Client: The target is Protein-N(Pi)-phosphohistidine--sugar phosphotransferase from Lactobacillaceae.

Target sequence: MLEDYVKPDTVFLQLNVKNRNELFALIAKDLFKKGYVKEGFLDFLTHREDNYPTGLRLESGAVAIPHGDPKFIKKPFVAVVTLEQPIVMQRMDDSNQNLPVDELFVLGLDSGTGHIELLQTIIKLIQQGSFVDQIQATKNEEQVLQVIAETEAAEK

Starting minibinder sequence: MSEEERERREREERLFQEILEKFEEARASGDPKADIKYLVLLEYLFFNNIGSEEQRKRFFPYLQ

Consultant: Every structure and binding outcome here is a computed prediction, not a measurement.

Client: What does Q17E do? The binder's Gln17, in helix 1, has no lasting contact with the target.

Consultant: It is predicted to weaken binding. Glu17 makes no lasting contact either, so the contacts don't explain the loss. The starting design remains the parent sequence.

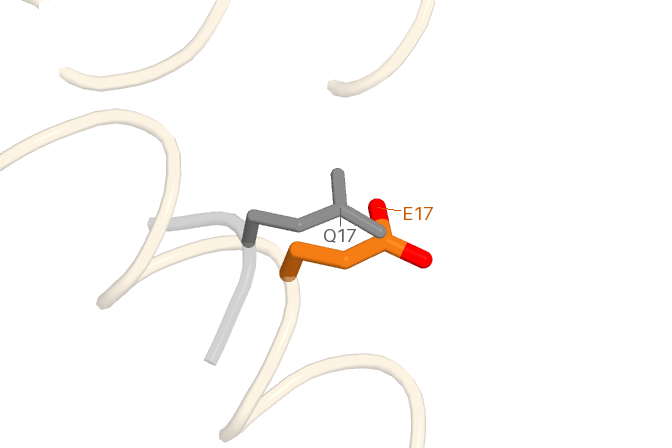
Q17E, with the old side chain gray and the new one orange; target residues, blue in close-ups, are too distant to appear. Only one of the repeated predictions is pictured each time, with dashes for its possible hydrogen bonds; the description keeps to bonds found in a majority of the models.

Client: How about F47E/Y62E? Phe47 in helix 2 rests against target Arg48 and Tyr52, while Tyr62 in helix 3 grazes target Met92 and Asp93.

Consultant: This design is predicted to bind much more weakly, and it has no reliable modelled placement. Trading aromatic rings for charges probably removes useful packing, though the two mutations' effects can't be separated.

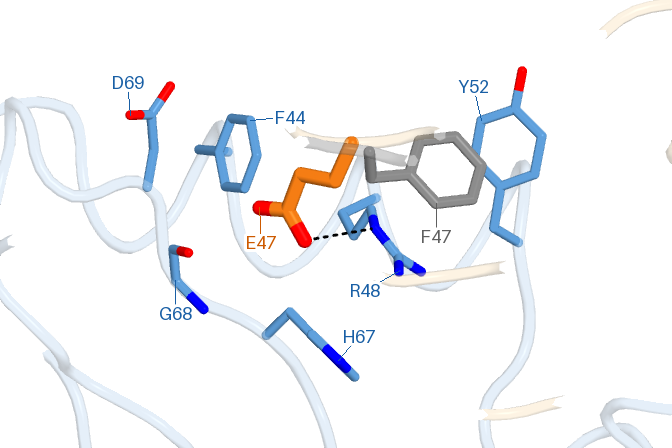
F47E, shown with target Arg48, Tyr52 and His67.

Client: And E43D/F47R? Besides Phe47, this changes Glu43 in helix 2, which forms a salt bridge with target Arg48, hydrogen-bonds to His67 and touches Met92.

Consultant: The pair is predicted to diminish binding sharply, leaving the binder's position uncertain. Aspartate may be too short for the glutamate's contacts, and arginine may repel target Arg48.

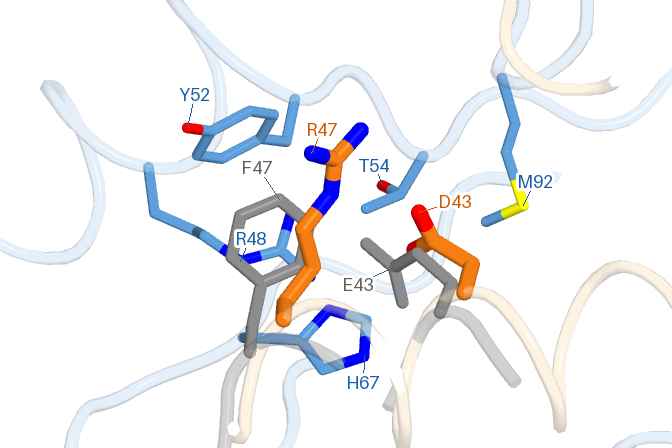
E43D/F47R among target Arg48, Tyr52, His67 and Met92.

Client: What about K33Y? The binder's loop residue Lys33 lies against target Gln127 and hydrogen-bonds to it through its own backbone.

Consultant: It is predicted to strengthen binding. Tyr33 keeps the backbone bond and now lies against target Leu58 and Glu59, so the ring probably helps by covering nonpolar surface. Although binder Tyr44 and Leu45 lose some contacts, K33Y enters the parent sequence.

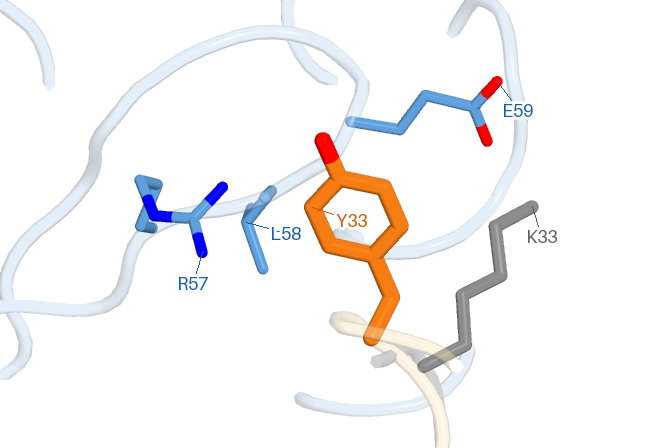
K33Y near target Arg57, Leu58 and Glu59, with the old binder overlaid on the new pose.

Client: What happens with F47P, replacing the ring that meets target Arg48 and Tyr52?

Consultant: The design is predicted to bind far more weakly. Pro47 still touches both, but binder Glu43 loses its hydrogen bond to target His67. Proline lacks a backbone amide hydrogen and likely distorts this end of helix 2.

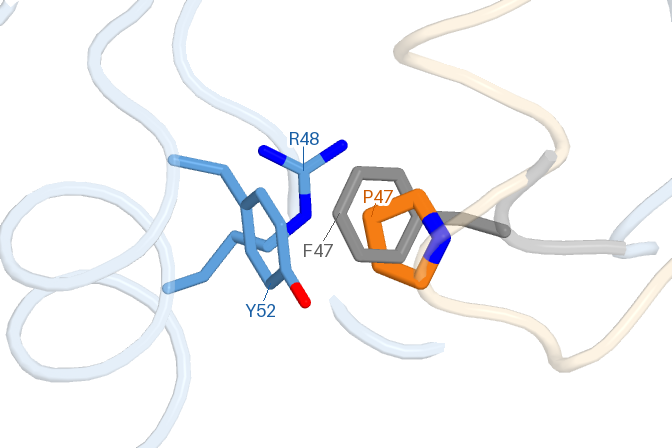
F47P beside target Arg48 and Tyr52.

Client: And Y33E/E43Q? Binder Tyr33 contacts target Leu58, Glu59 and Gln127, and binder Glu43 engages target Arg48, His67 and Met92.

Consultant: Together they are predicted to weaken binding greatly. Glu33 touches target Leu58 and bonds to the backbone of Glu59, but puts a negative charge beside that acidic residue. Gln43 retains only target Met92. Repulsion, lost polar contacts or both could be responsible.

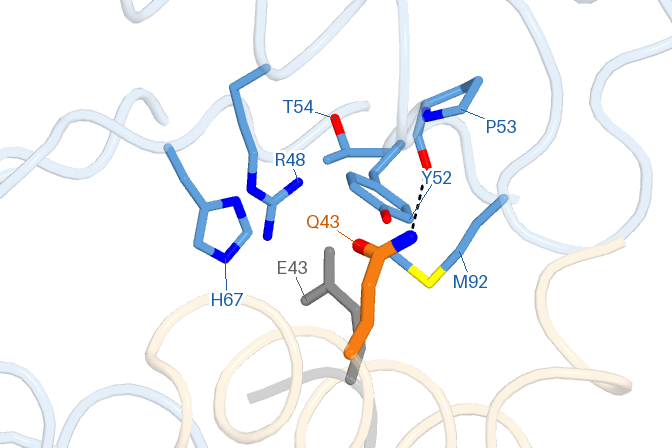
E43Q, shown with target Arg48, His67 and Met92.

Client: How does F47L/L63I fare? Phe47 sits on target Arg48 and Tyr52, and Leu63 in helix 3 just brushes target Tyr52 and Met92.

Consultant: It is predicted to bind more tightly and becomes the parent sequence. Leu47 keeps both partners, Ile63 settles against target Tyr52, and binder Tyr44 gains contacts with target Leu109, Ser111 and Gly112. Better nonpolar fit may outweigh the loss of binder Glu43's salt bridge and Phe60's contact with target Tyr52, but neither mutation can be credited alone.

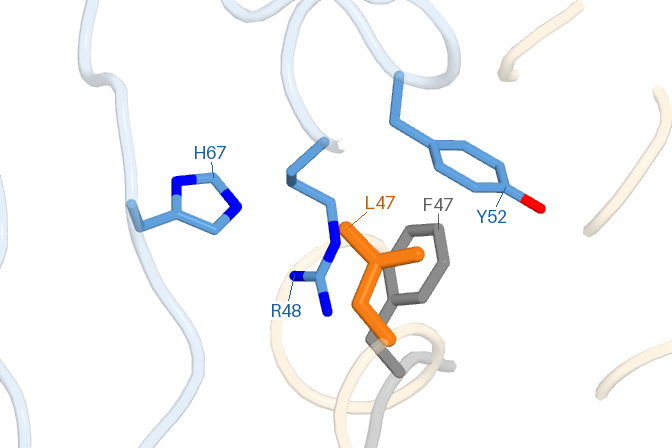
F47L next to target Arg48, Tyr52 and His67.

Client: What of E12D? Glu12 in helix 1 only skims target Thr113.

Consultant: Predicted binding is about the same. Asp12 keeps the charge and the glancing contact, which probably contributes little. The parent sequence keeps Glu12.

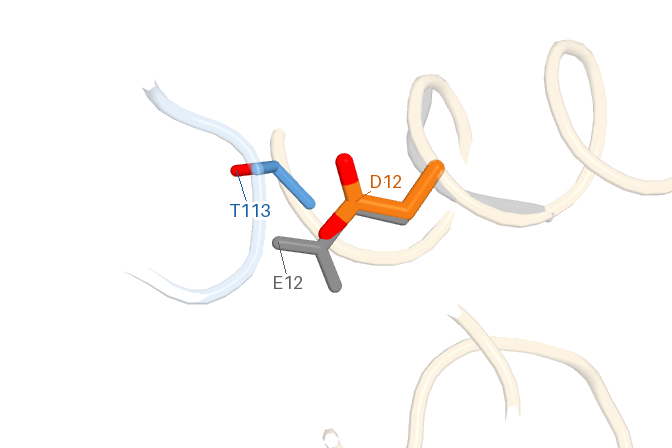
E12D near target Thr113.

Client: And R27G/I36Y? Arg27 in helix 1 lightly touches target Asp93, while Ile36 in helix 2 nestles against target Leu56, Leu58 and Gln127.

Consultant: This combination is predicted to diminish binding substantially. Tyr36 keeps both leucines and bonds to the backbone of target Arg57, but leaves Gln127. Binder Gly27 and Leu39 both lose touch with target Asp93. Glycine may loosen helix 1, or the rigid ring may fit poorly.

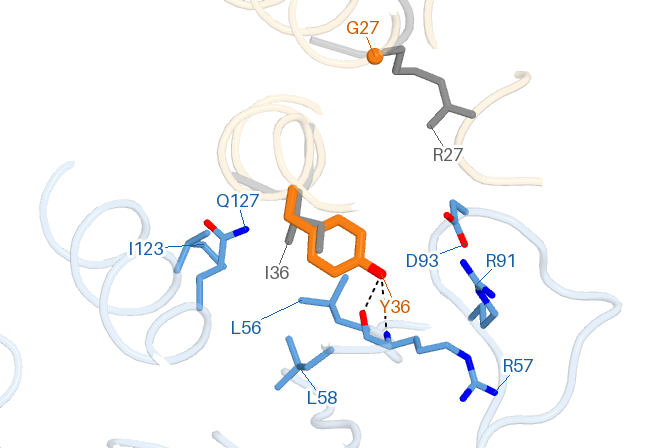
R27G/I36Y with target Leu56, Arg57, Leu58, Asp93 and Gln127.

Client: What does L41Y/I63F do? Leu41 in helix 2 contacts target Gln120 and Ile123, and binder Ile63 contacts target Tyr52.

Consultant: The design is predicted to bind much more weakly. No dependable bound arrangement emerges, so the new contacts are unknown. Either larger ring might crowd the interface.

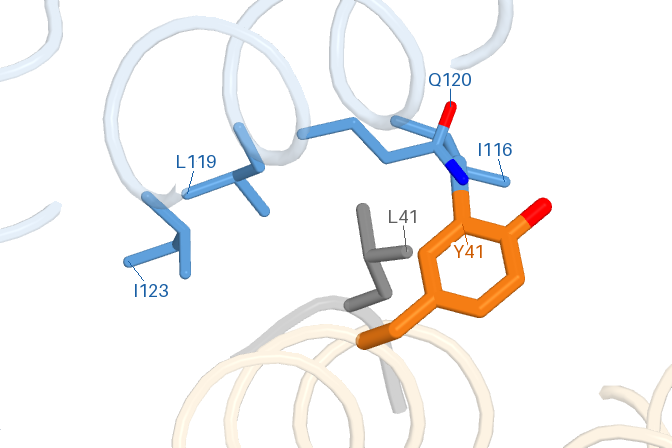
L41Y among target Ile116, Leu119, Gln120 and Ile123.

Client: How about L47D, at the binder leucine lying against target Arg48 and Tyr52?

Consultant: It is predicted to weaken binding severely. Asp47 forms a salt bridge with target Arg48 but gives up Tyr52, and binder Tyr44 and Asn48 also lose contacts. Nonpolar packing seems to be worth more here than a charge pair.

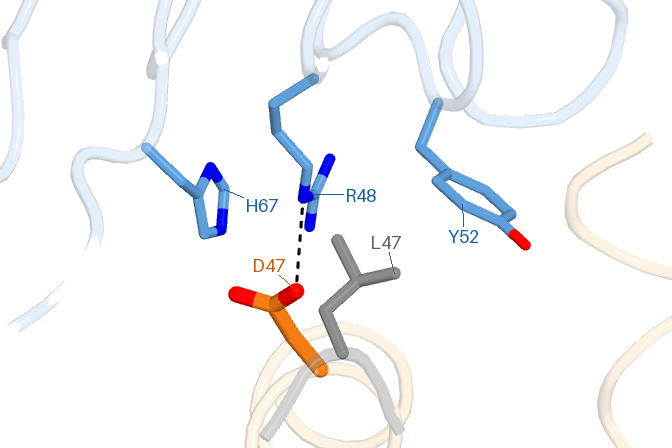
L47D beside target Arg48, Tyr52 and His67.

Client: And L47M/I50L? That changes the same leucine and the binder's loop residue Ile50, which rests on target Thr113.

Consultant: The pair is predicted to leave binding essentially unchanged. Met47 still meets target Arg48 and Tyr52, and Leu50 still meets target Thr113, while contacts elsewhere are both gained and lost. Both positions appear to tolerate similar hydrophobic side chains. The parent sequence stays as it is.

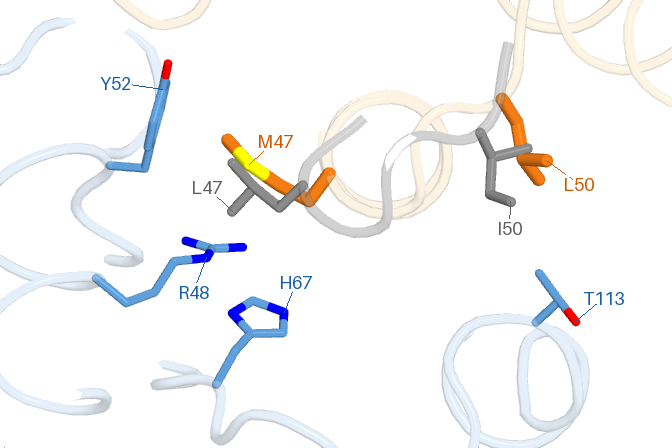
L47M/I50L with target Arg48, Tyr52, His67 and Thr113.

Client: What about L39V? Leu39 in helix 2 leans on target Met92 and Asp93.

Consultant: That mutation is predicted to diminish binding. Val39 reaches target Met92 but no longer Asp93, which suggests that leucine's extra length matters. Valine is also generally less suited to a helix.

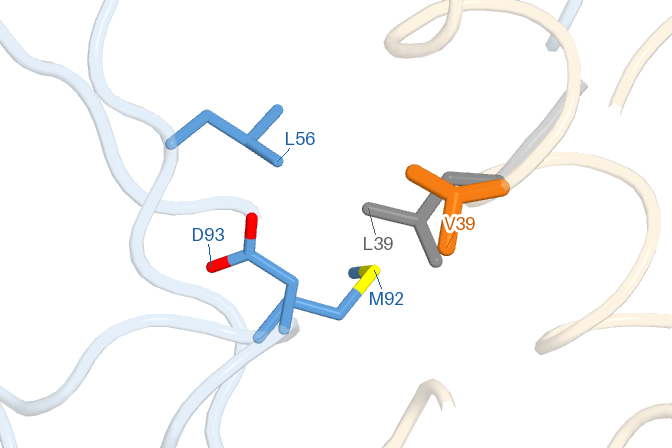
L39V near target Leu56, Met92 and Asp93.

Client: How does Y33N/I50S fare? In the binder's loops, Tyr33 covers target Leu58 and Glu59 and bonds to Gln127, while Ile50 covers target Thr113.

Consultant: It is predicted to bind far more weakly. Asn33 keeps only its backbone bond to target Gln127, and Ser50 scarcely reaches target Thr113. Smaller polar side chains probably sacrifice useful packing, though each one's share is unknown.

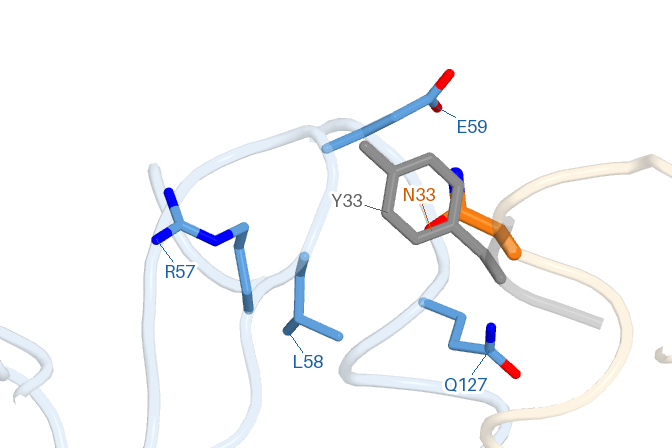
Y33N, shown with target Leu58, Glu59 and Gln127.

Client: And I36M, where the binder's isoleucine meets target Leu56, Leu58 and Gln127?

Consultant: It is predicted to boost binding. Met36 holds all those partners and adds target Ile123, probably because its longer, flexible chain reaches further across this hydrophobic patch. Binder Val40 and Leu41 gain contacts with target Leu119 and Ile116 respectively, and binder Tyr44 adds a hydrogen bond to the backbone of target Thr113. I36M joins the parent sequence.

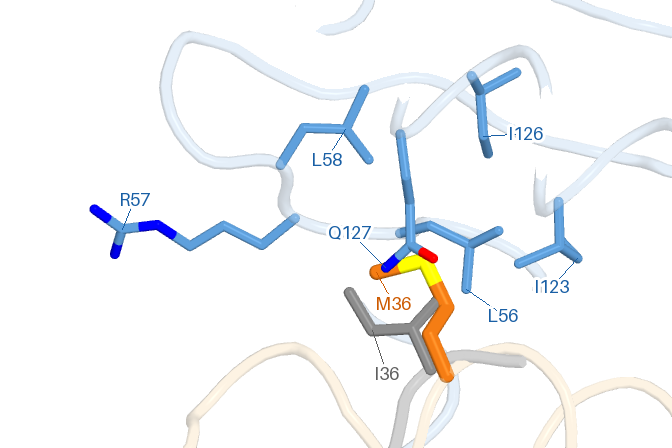
I36M among target Leu56, Leu58, Ile123 and Gln127.

Client: What does L47P do, replacing the binder leucine against target Arg48 and Tyr52?

Consultant: It is predicted to weaken binding greatly. Pro47 touches both, and binder Glu43 regains its salt bridge but loses its bond to target His67. Binder Val40 also loses target Leu119. As with F47P, a distorted helix is a likely cause.

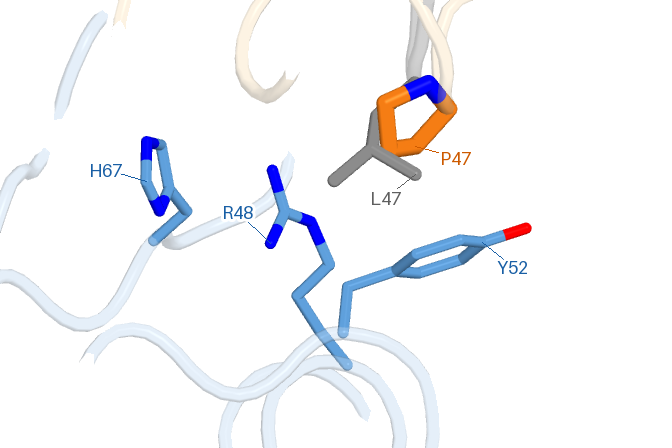
L47P next to target Arg48, Tyr52 and His67.

Client: Which design comes out best overall?

Consultant: The one carrying K33Y/I36M/F47L/L63I, which is predicted to bind far more tightly than the start and has a confidently modelled interface.

Its sequence: MSEEERERREREERLFQEILEKFEEARASGDPYADMKYLVLLEYLFLNNIGSEEQRKRFFPYIQ

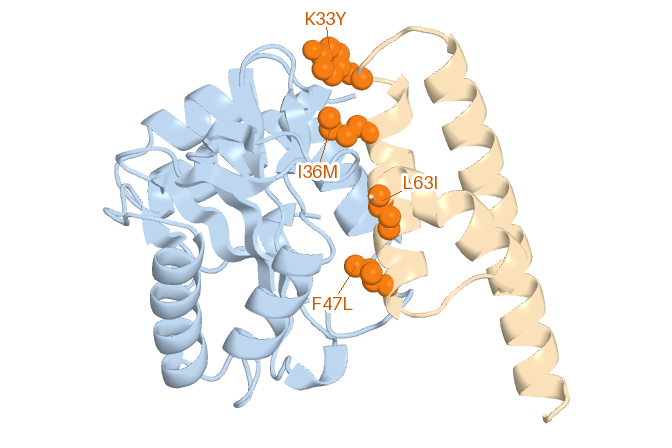
The whole final complex, with the target pale blue, the binder pale orange and the side chains changed from the start as orange spheres.

Client: So what does this target want from a binder?

Consultant: The predictions favor a largely hydrophobic face on helix 2. Flexible Met36 suits the target patch of Leu56, Leu58 and Ile123, and leucine suits position 39 better than valine. Binder Val40 and Leu41 cover the surface around target Leu119, while binder Tyr44 hydrogen-bonds to the backbone of the target loop from Ser111 to His115. Positions 40 and 44 are never varied, so their importance is inferred from contacts alone. Binder Glu43 bonds to target His67 and seems worth keeping, though its replacements appear only alongside other mutations.

Around that face, the predictions favor tyrosine at binder position 33 against target Leu58 and Glu59, and a hydrophobic side chain such as leucine or methionine at 47 against target Arg48 and Tyr52. Binder Ile63 also meets that tyrosine, and isoleucine or leucine at 50 covers target Thr113.

They disfavor proline or aspartate at 47 and, for unclear reasons, glutamate at 17. Paired mutations also argue, less conclusively, against other charges at 47, glutamate or asparagine at 33, serine at 50, glycine at 27, and aromatic rings at 36, 41 and 63.